Interviewer: What is the target?

Designer: It is the 50S ribosomal protein L7ae from Lachnospiraceae, or possibly one domain of it. The binder is a nanobody.

Interviewer: The target sequence is MRIRKLKSMLGIAAKAGKVESGGFCSENCIKSGKAFLVICAENASDRTKKTFKDMCAFRNVTYREVFDKDTLGHVIGKEERTSVAVKDEKIAAVILSLIDVQ

The starting nanobody is QVQLQESGGGLVQAGGSLKLSCTASGLTFRITAMGWFRQIARKKREFVASIKVRSGSTNYLDSVKGRFIISRDDAKNTLYLQMNSLKPEDTAVYYCAAEVVYRIGGGEYYPLYWGQGTQVTVSS

Predicted structure:
Amino acid sequence: MRIRKLKSMLGIAAKAGKVESGGFCSENCIKSGKAFLVICAENASDRTKKTFKDMCAFRNVTYREVFDKDTLGHVIGKEERTSVAVKDEKIAAVILSLIDVQ
Amino acid sequence: QVQLQESGGGLVQAGGSLKLSCTASGLTFRITAMGWFRQIARKKREFVASIKVRSGSTNYLDSVKGRFIISRDDAKNTLYLQMNSLKPEDTAVYYCAAEVVYRIGGGEYYPLYWGQGTQVTVSS
Repeated sequence: MRIRKLKSMLGIAAKAGKVESGGFCSENCIKSGKAFLVICAENASDRTKKTFKDMCAFRNVTYREVFDKDTLGHVIGKEERTSVAVKDEKIAAVILSLIDVQ
Repeated sequence: QVQLQESGGGLVQAGGSLKLSCTASGLTFRITAMGWFRQIARKKREFVASIKVRSGSTNYLDSVKGRFIISRDDAKNTLYLQMNSLKPEDTAVYYCAAEVVYRIGGGEYYPLYWGQGTQVTVSS
């Protein structure tokens, strides 16, 4: 995982208005068909992670668990966040490649 | 306003096969995706497989990939799950689910509708 670039790219996506964050807003983004990548915090509850994971899987939306809640919120210029949904396909692909680097 | 009826569950020996069906009725033109979940005893309900109505795009739980095949007959509004190489761990109640689209004010809403479930029991 390319952590510094990942944090930077998430921040850029947020400033570009291509991110929804927080439980309700992320969920709505998935349900409205606008999400291309969903990131859930690693220290979110098991119930929360399962909810997002199943919701994404049913809709074939890419799902990852990265950072703790404080870090996930901070990188997008917010307080702690359990989840972030990326609304842009090209930005989502870049972020995903930074997560999945070996 | 979308009703789902599962069928095809039963008892099967390990290594065997079973085909589940789910027939949709009501406002079926609003269905955007269909899929299967299962509830293993004493566990939370988990995603198994899904198919998008328009694109035919499928997704699978990793532990069932290569063994389970989801498909849909659009003319019959019927969803199928072909389950092959069944293991005792696949024993569960299997639920059909459908994603349905509604337009409310200036937005769209995509709730899931659920069937009542069908029992699959895989004996060792």

Where do they meet?

Designer: The site comprises target N28, K31, S32, K50, D54, A57, F58 and R59, all in helices, and N60 in a loop. Binder A33, F37, F47, S50, A97 and L112 surround target F58. Numbering is sequential along each chain and follows no antibody scheme. All structures and outcomes here come from computation, with no experimental measurement.

Interviewer: Binder S50, in CDR2, rests against target F58 and hydrogen bonds to its backbone. Is S50D predicted to be neutral for binding?

Designer: No, it's highly detrimental, and no reliable complex emerges. Aspartate probably buries a charge beside an aromatic ring and a backbone carbonyl, neither of which can compensate for it.

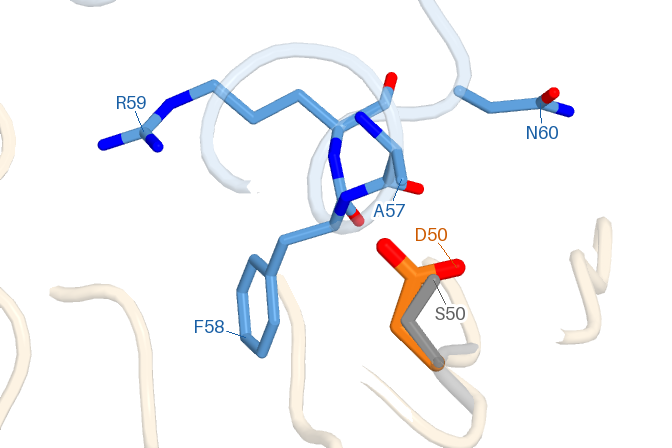
S50D overlaid on the parent's pose near target A57, F58, R59 and N60, with the old side chain gray, the new one orange and target residues blue. In every panel, a dashed line is a polar contact in that particular model; the text goes by what most predictions agree on, which may be fewer bonds.

Interviewer: Binder N59, also in CDR2, hydrogen bonds to the backbone of target A57 and touches N60. Is predicted binding worse after N59Y?

Designer: Yes, it's worse, and the pose is uncertain. A bulky tyrosine is unlikely to reproduce the short amide's hydrogen bond.

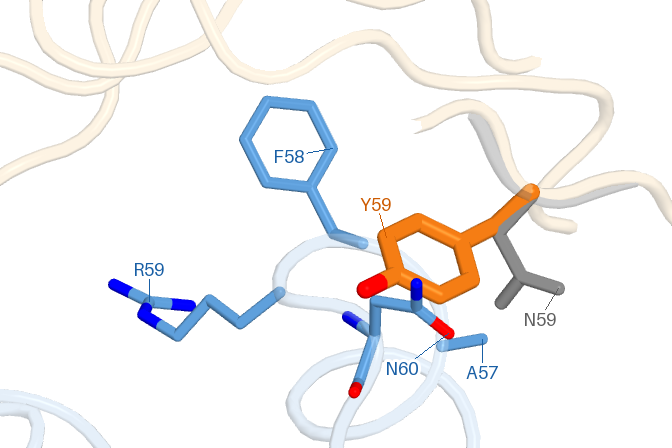
N59Y overlaid on the parent's pose near target A57 and N60.

Interviewer: Binder G35, in CDR1, just grazes target F58. Does G35S help or hurt in the model?

Designer: It hurts badly, leaving no dependable pose. Glycine may provide room for the target's ring, which even a small side chain would take away.

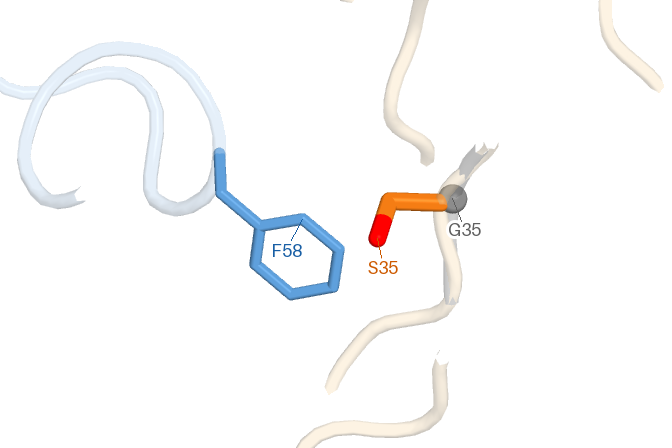
G35S overlaid on the parent's pose near target F58.

Interviewer: Binder Y110, in CDR3, lies against target K31 and S32. Should we expect Y110S to be neutral?

Designer: No, it's predicted to be detrimental, and the binder can't be placed with confidence. Serine presumably lacks the broad surface that tyrosine lays over those residues.

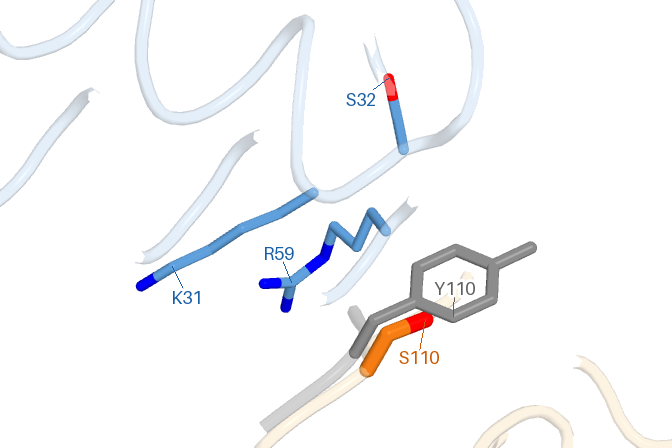
Y110S overlaid on the parent's pose near target K31, S32 and R59.

Interviewer: Binder L112, in CDR3, sits against target F58. Is the nanobody a worse binder after L112N?

Designer: No, it's predicted to bind far better, and this variant becomes the parent. Asparagine gives up the F58 contact and only brushes target K31. A polar residue may suit the lysine's surroundings, but so light a contact doesn't explain so large a gain.

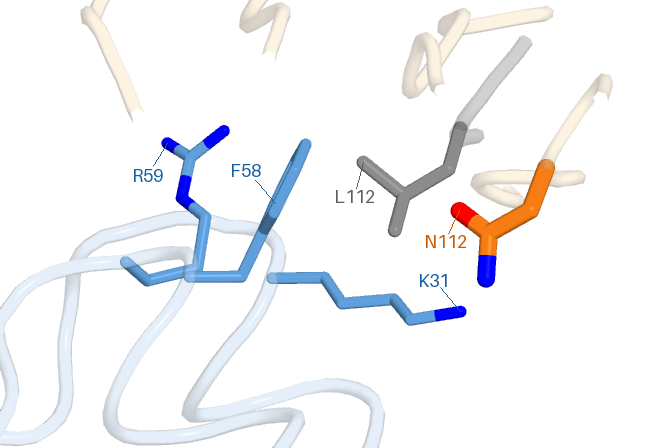
L112N near target K31, F58 and R59.

Interviewer: Binder K52, in CDR2, leans on target R59 and hydrogen bonds to its backbone. Does adding K52Q help or hurt predicted binding?

Designer: It helps, so the parent is now L112N/K52Q. Glutamine still leans on target R59 and hydrogen bonds to both it and the F58 backbone. Binder T58 also gains a backbone hydrogen bond to target N60. A neutral amide probably works because it can both donate and accept hydrogen bonds without putting a positive charge beside arginine.

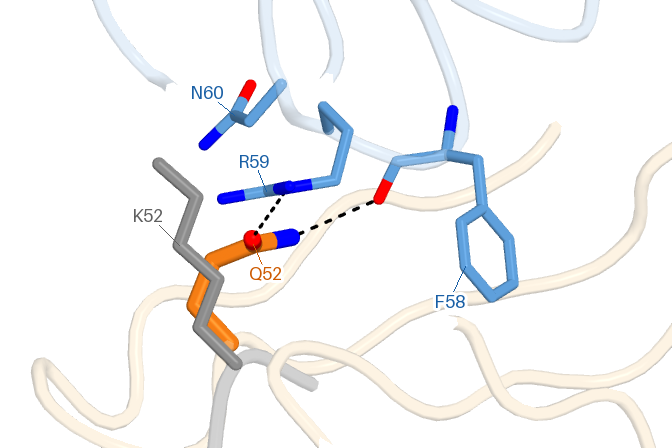
K52Q near target F58, R59 and N60.

Interviewer: Take that CDR2 residue, binder T58, with its backbone bond to target N60. Is T58S computed to be neutral?

Designer: Yes, about neutral, so the parent stays. Serine only skims target N60, suggesting that neither the bond nor threonine's methyl group contributes much.

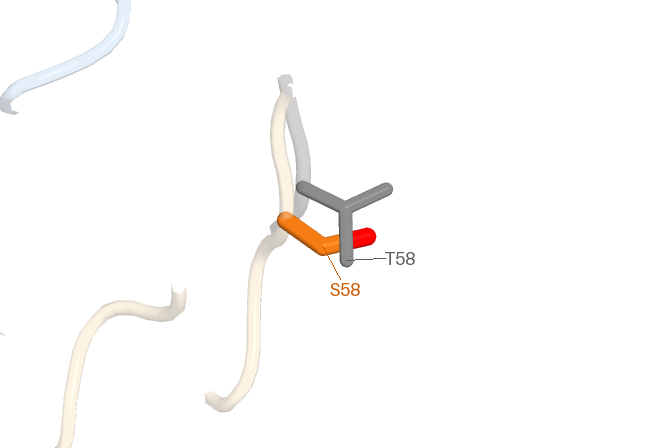
T58S, with no target residue close enough to be drawn.

Interviewer: In this parent, binder S50 touches target F58 and hydrogen bonds to the backbones of A57 and F58. Is binding expected to be worse after S50G?

Designer: Yes, far worse, with no trustworthy pose. Glycine removes the hydroxyl altogether. Together with the aspartate result, this suggests a need for a small, uncharged hydrogen bond donor.

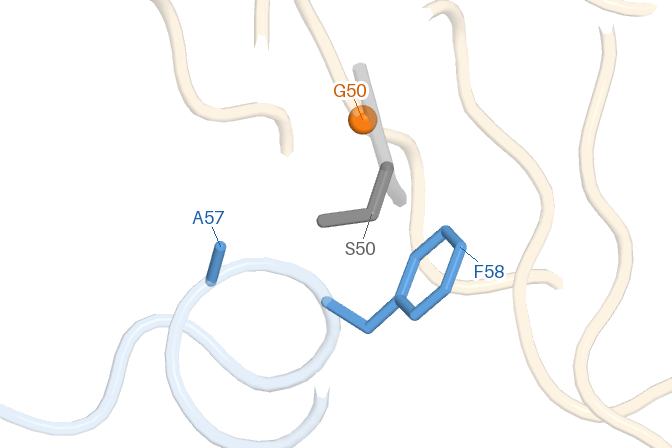
S50G near target A57 and F58.

Interviewer: Binder Y110 now has a backbone hydrogen bond to target K31, besides covering K31 and S32. Does Y110T help or hurt?

Designer: It hurts predicted binding greatly. Threonine scarcely reaches target K31, and both the bond and the S32 contact disappear, although binder E99 gains contact with target F58. A short, branched side chain seems unable to stand in for the ring.

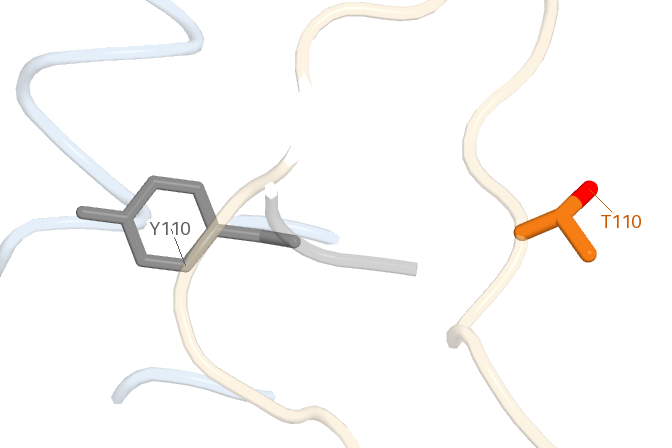
Y110T, with the old binder overlaid on the new pose and no target residue close enough to be drawn.

Interviewer: Binder Q52 touches target R59 and hydrogen bonds to it and to the F58 backbone. Is Q52E a neutral change in the model?

Designer: No, it's very detrimental. Glutamate forms a salt bridge with target R59 but loses the F58 bond, and the pose shifts. Binder F47 gains contact with target R59 and N60, and binder E99 with target F58. Meanwhile, framework F37 leaves target D54, and framework K44 and R45 leave target K50. Glutamate cannot donate a hydrogen bond as glutamine does, and the salt bridge apparently doesn't make up for the losses.

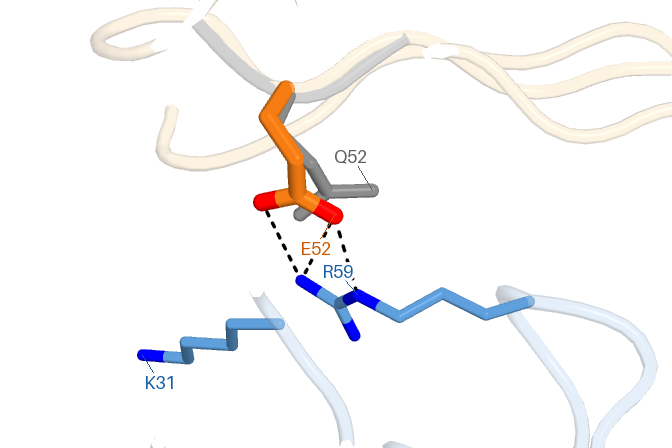
Q52E near target K31 and R59, with the old binder overlaid on the new pose.

Interviewer: Back to binder Y110, on target K31 and S32. Does Y110L give a worse predicted binder than the parent?

Designer: Yes, it does. Leucine keeps both contacts and the backbone bond to target K31, and binder T32 adds a hydrogen bond to target R59. The contacts therefore don't explain the drop, though a flat ring may fit along the lysine more closely.

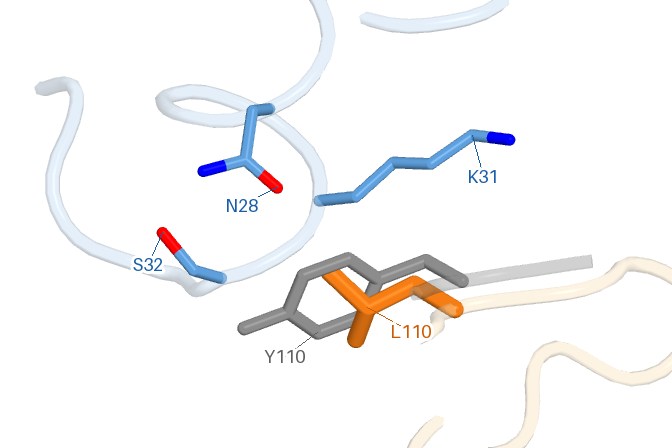
Y110L near target N28, K31 and S32.

Interviewer: Binder S57, in CDR2, hydrogen bonds to target N60. Is S57Q expected to help or hurt?

Designer: Neither. Glutamine rests against target N60 without that hydrogen bond, and binder T58 loses its backbone bond to N60 too. Both bonds look dispensable, and the parent keeps serine.

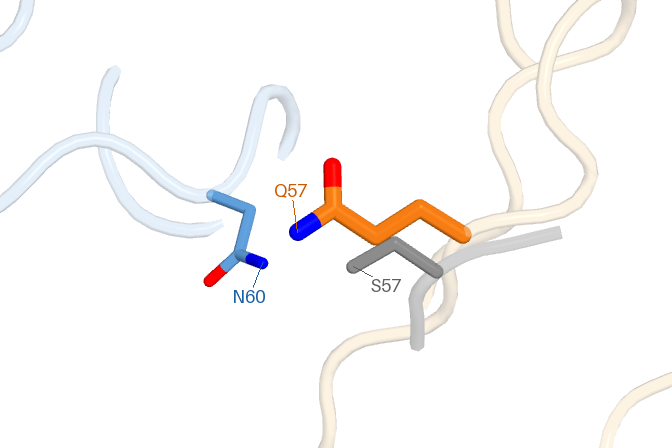
S57Q near target N60.

Interviewer: What about Y110A, trimming the binder's tyrosine over target K31 and S32 to a methyl group? Is that neutral?

Designer: No, predicted binding falls sharply. Alanine touches only target K31, without the backbone bond. Hydrogen bonds from binder Q52 to target R59 and from binder T58 to target N60 also go. Binder T32 gains a bond to target R59, and binder E99 meets target F58. The ring may help hold the wider interface in position.

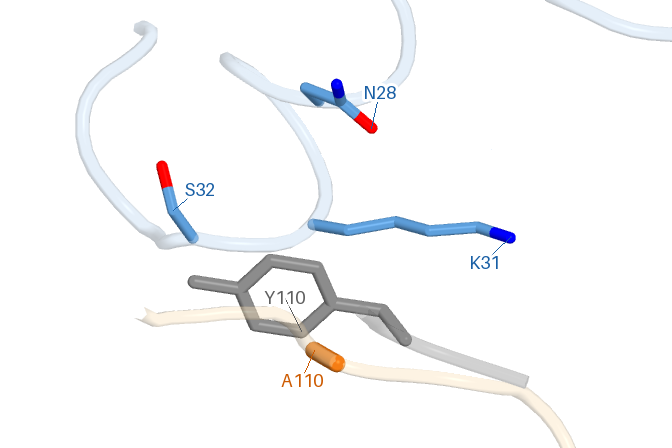
Y110A near target N28, K31 and S32.

Interviewer: Binder N59 still touches target N60 and bonds to the A57 backbone. Is computed binding worse after N59D?

Designer: Yes, much worse, and no convincing pose remains. Aspartate has nearly the same shape but cannot donate a hydrogen bond to a carbonyl. Since tyrosine also loses ground, the position probably needs both asparagine's size and its donor group.

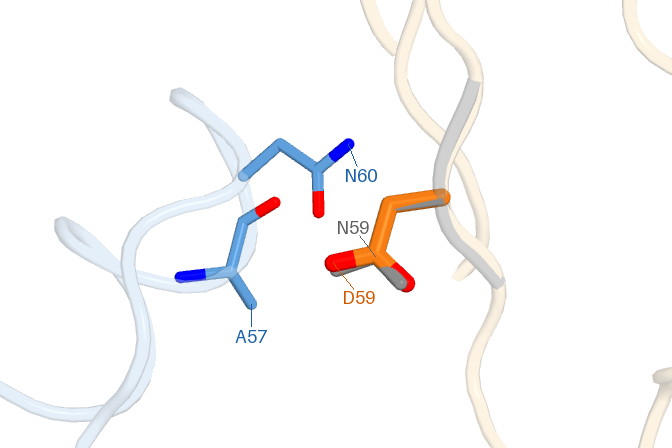
N59D overlaid on the parent's pose near target A57 and N60.

Interviewer: Y110M puts a long, flexible side chain where the binder's tyrosine meets target K31 and S32. Does it help or hurt?

Designer: It hurts a great deal in the prediction. Methionine keeps those contacts and the backbone bond, and even reaches target N28. Binder T58 loses its bond to target N60, but that loss is tolerated in other variants, so the contacts offer little explanation. All the replacements tried here lack an aromatic ring, which may be what matters.

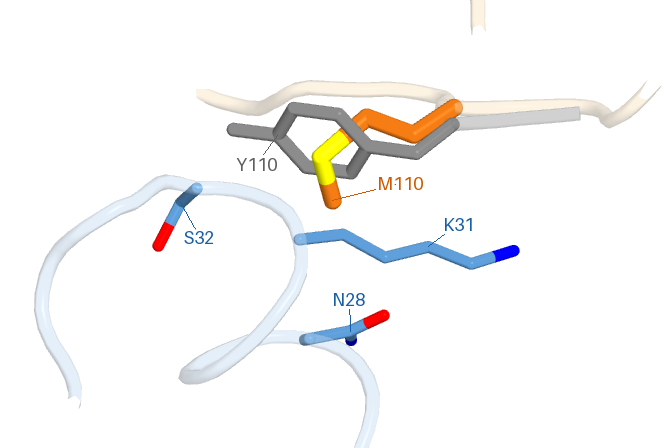
Y110M near target N28, K31 and S32.

Interviewer: Binder E99, in CDR3, touches target K31 and forms a salt bridge with R59. Is E99L predicted to be neutral?

Designer: No, it's strongly detrimental. Leucine lies against target F58 and R59, but the salt bridge is gone. Binder A33, F37 and K44 lose their contacts with target F58, D54 and K50, respectively. Binder E46 pairs with target K50, while binder K44 ends up against the like-charged target R47. The lost acid probably helps orient the nanobody.

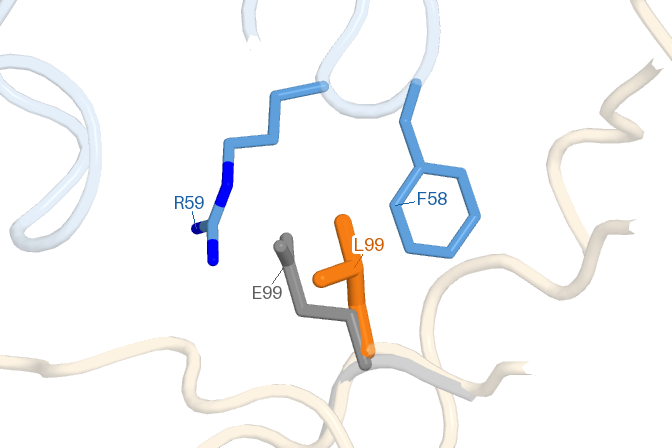
E99L near target F58 and R59, with the old binder overlaid on the new pose.

Interviewer: Return to binder S57 and its hydrogen bond to target N60. Is the nanobody a worse binder after S57R?

Designer: No, it's predicted to bind about the same, and the parent is unchanged. Like glutamine, arginine trades the bond for simple contact with target N60. The position seems to have room for long polar side chains without benefiting from them.

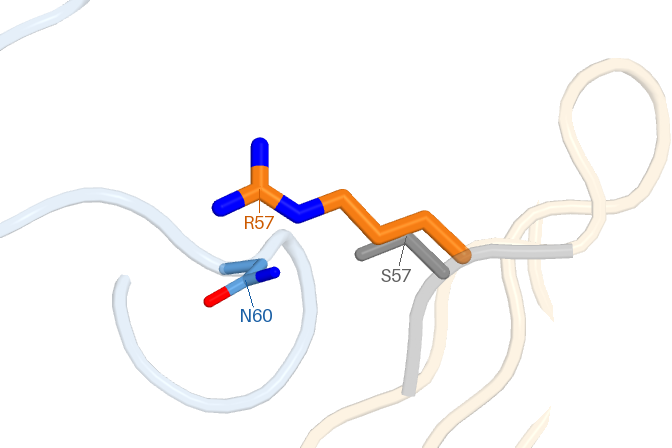
S57R near target N60.

Interviewer: E99R reverses the charge of the binder residue that touches target K31 and pairs with R59. Does that help or hurt modelled binding?

Designer: It hurts severely, and no credible pose is found. Arginine would lose the salt bridge and face two positive residues. Like leucine, it points to a need for negative charge here.

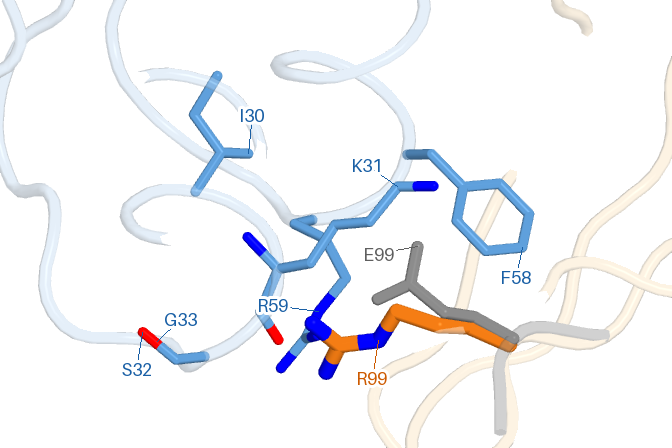
E99R overlaid on the parent's pose near target K31, S32, F58 and R59.

Interviewer: Binder M34, in CDR1, makes only faint contact with target F58. Would M34G be neutral?

Designer: No, it's predicted to be very detrimental. Glycine keeps the faint contact, but the pose shifts, with the same gains and losses elsewhere as in Q52E, including the framework's release of target K50 and D54. This methionine usually points into a nanobody's core, so removing it may loosen the surface that holds target F58.

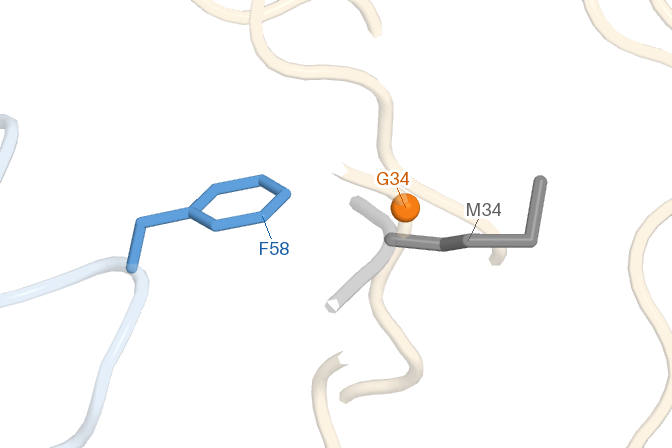
M34G near target F58.

Interviewer: Which design is best overall?

Designer: It is L112N/K52Q, which is predicted to bind far better than the start and has a confidently modelled interface. In that model, binder N112 hydrogen bonds to target K31.

Its sequence is QVQLQESGGGLVQAGGSLKLSCTASGLTFRITAMGWFRQIARKKREFVASIQVRSGSTNYLDSVKGRFIISRDDAKNTLYLQMNSLKPEDTAVYYCAAEVVYRIGGGEYYPNYWGQGTQVTVSS

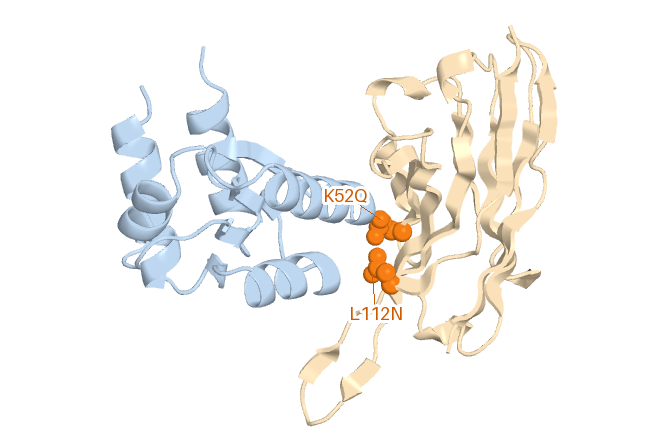
The final complex, with the target pale blue, the binder pale orange and the side chains that differ from the start as orange spheres.

Interviewer: So what does this target want from a binder?

Designer: The predictions favor a pocket for target F58, lined by binder A33, F37, F47 and A97, with glycine kept at 35 and methionine at 34. They favor uncharged hydrogen bond donors facing the backbone of target A57 and F58: serine at binder 50, glutamine at 52 and asparagine at 59. Target R59 is best matched by binder E99, and the patch around target K31 by tyrosine at 110 and asparagine at 112. Binder 57 and 58 tolerate the polar replacements tried.

The predictions argue against acids at binder 50, 52 or 59, removing the hydroxyl at 50, adding bulk at 35 or 59, and giving up the acid at 99 or the ring at 110. A new salt bridge or an extra contact is no guarantee of better predicted binding.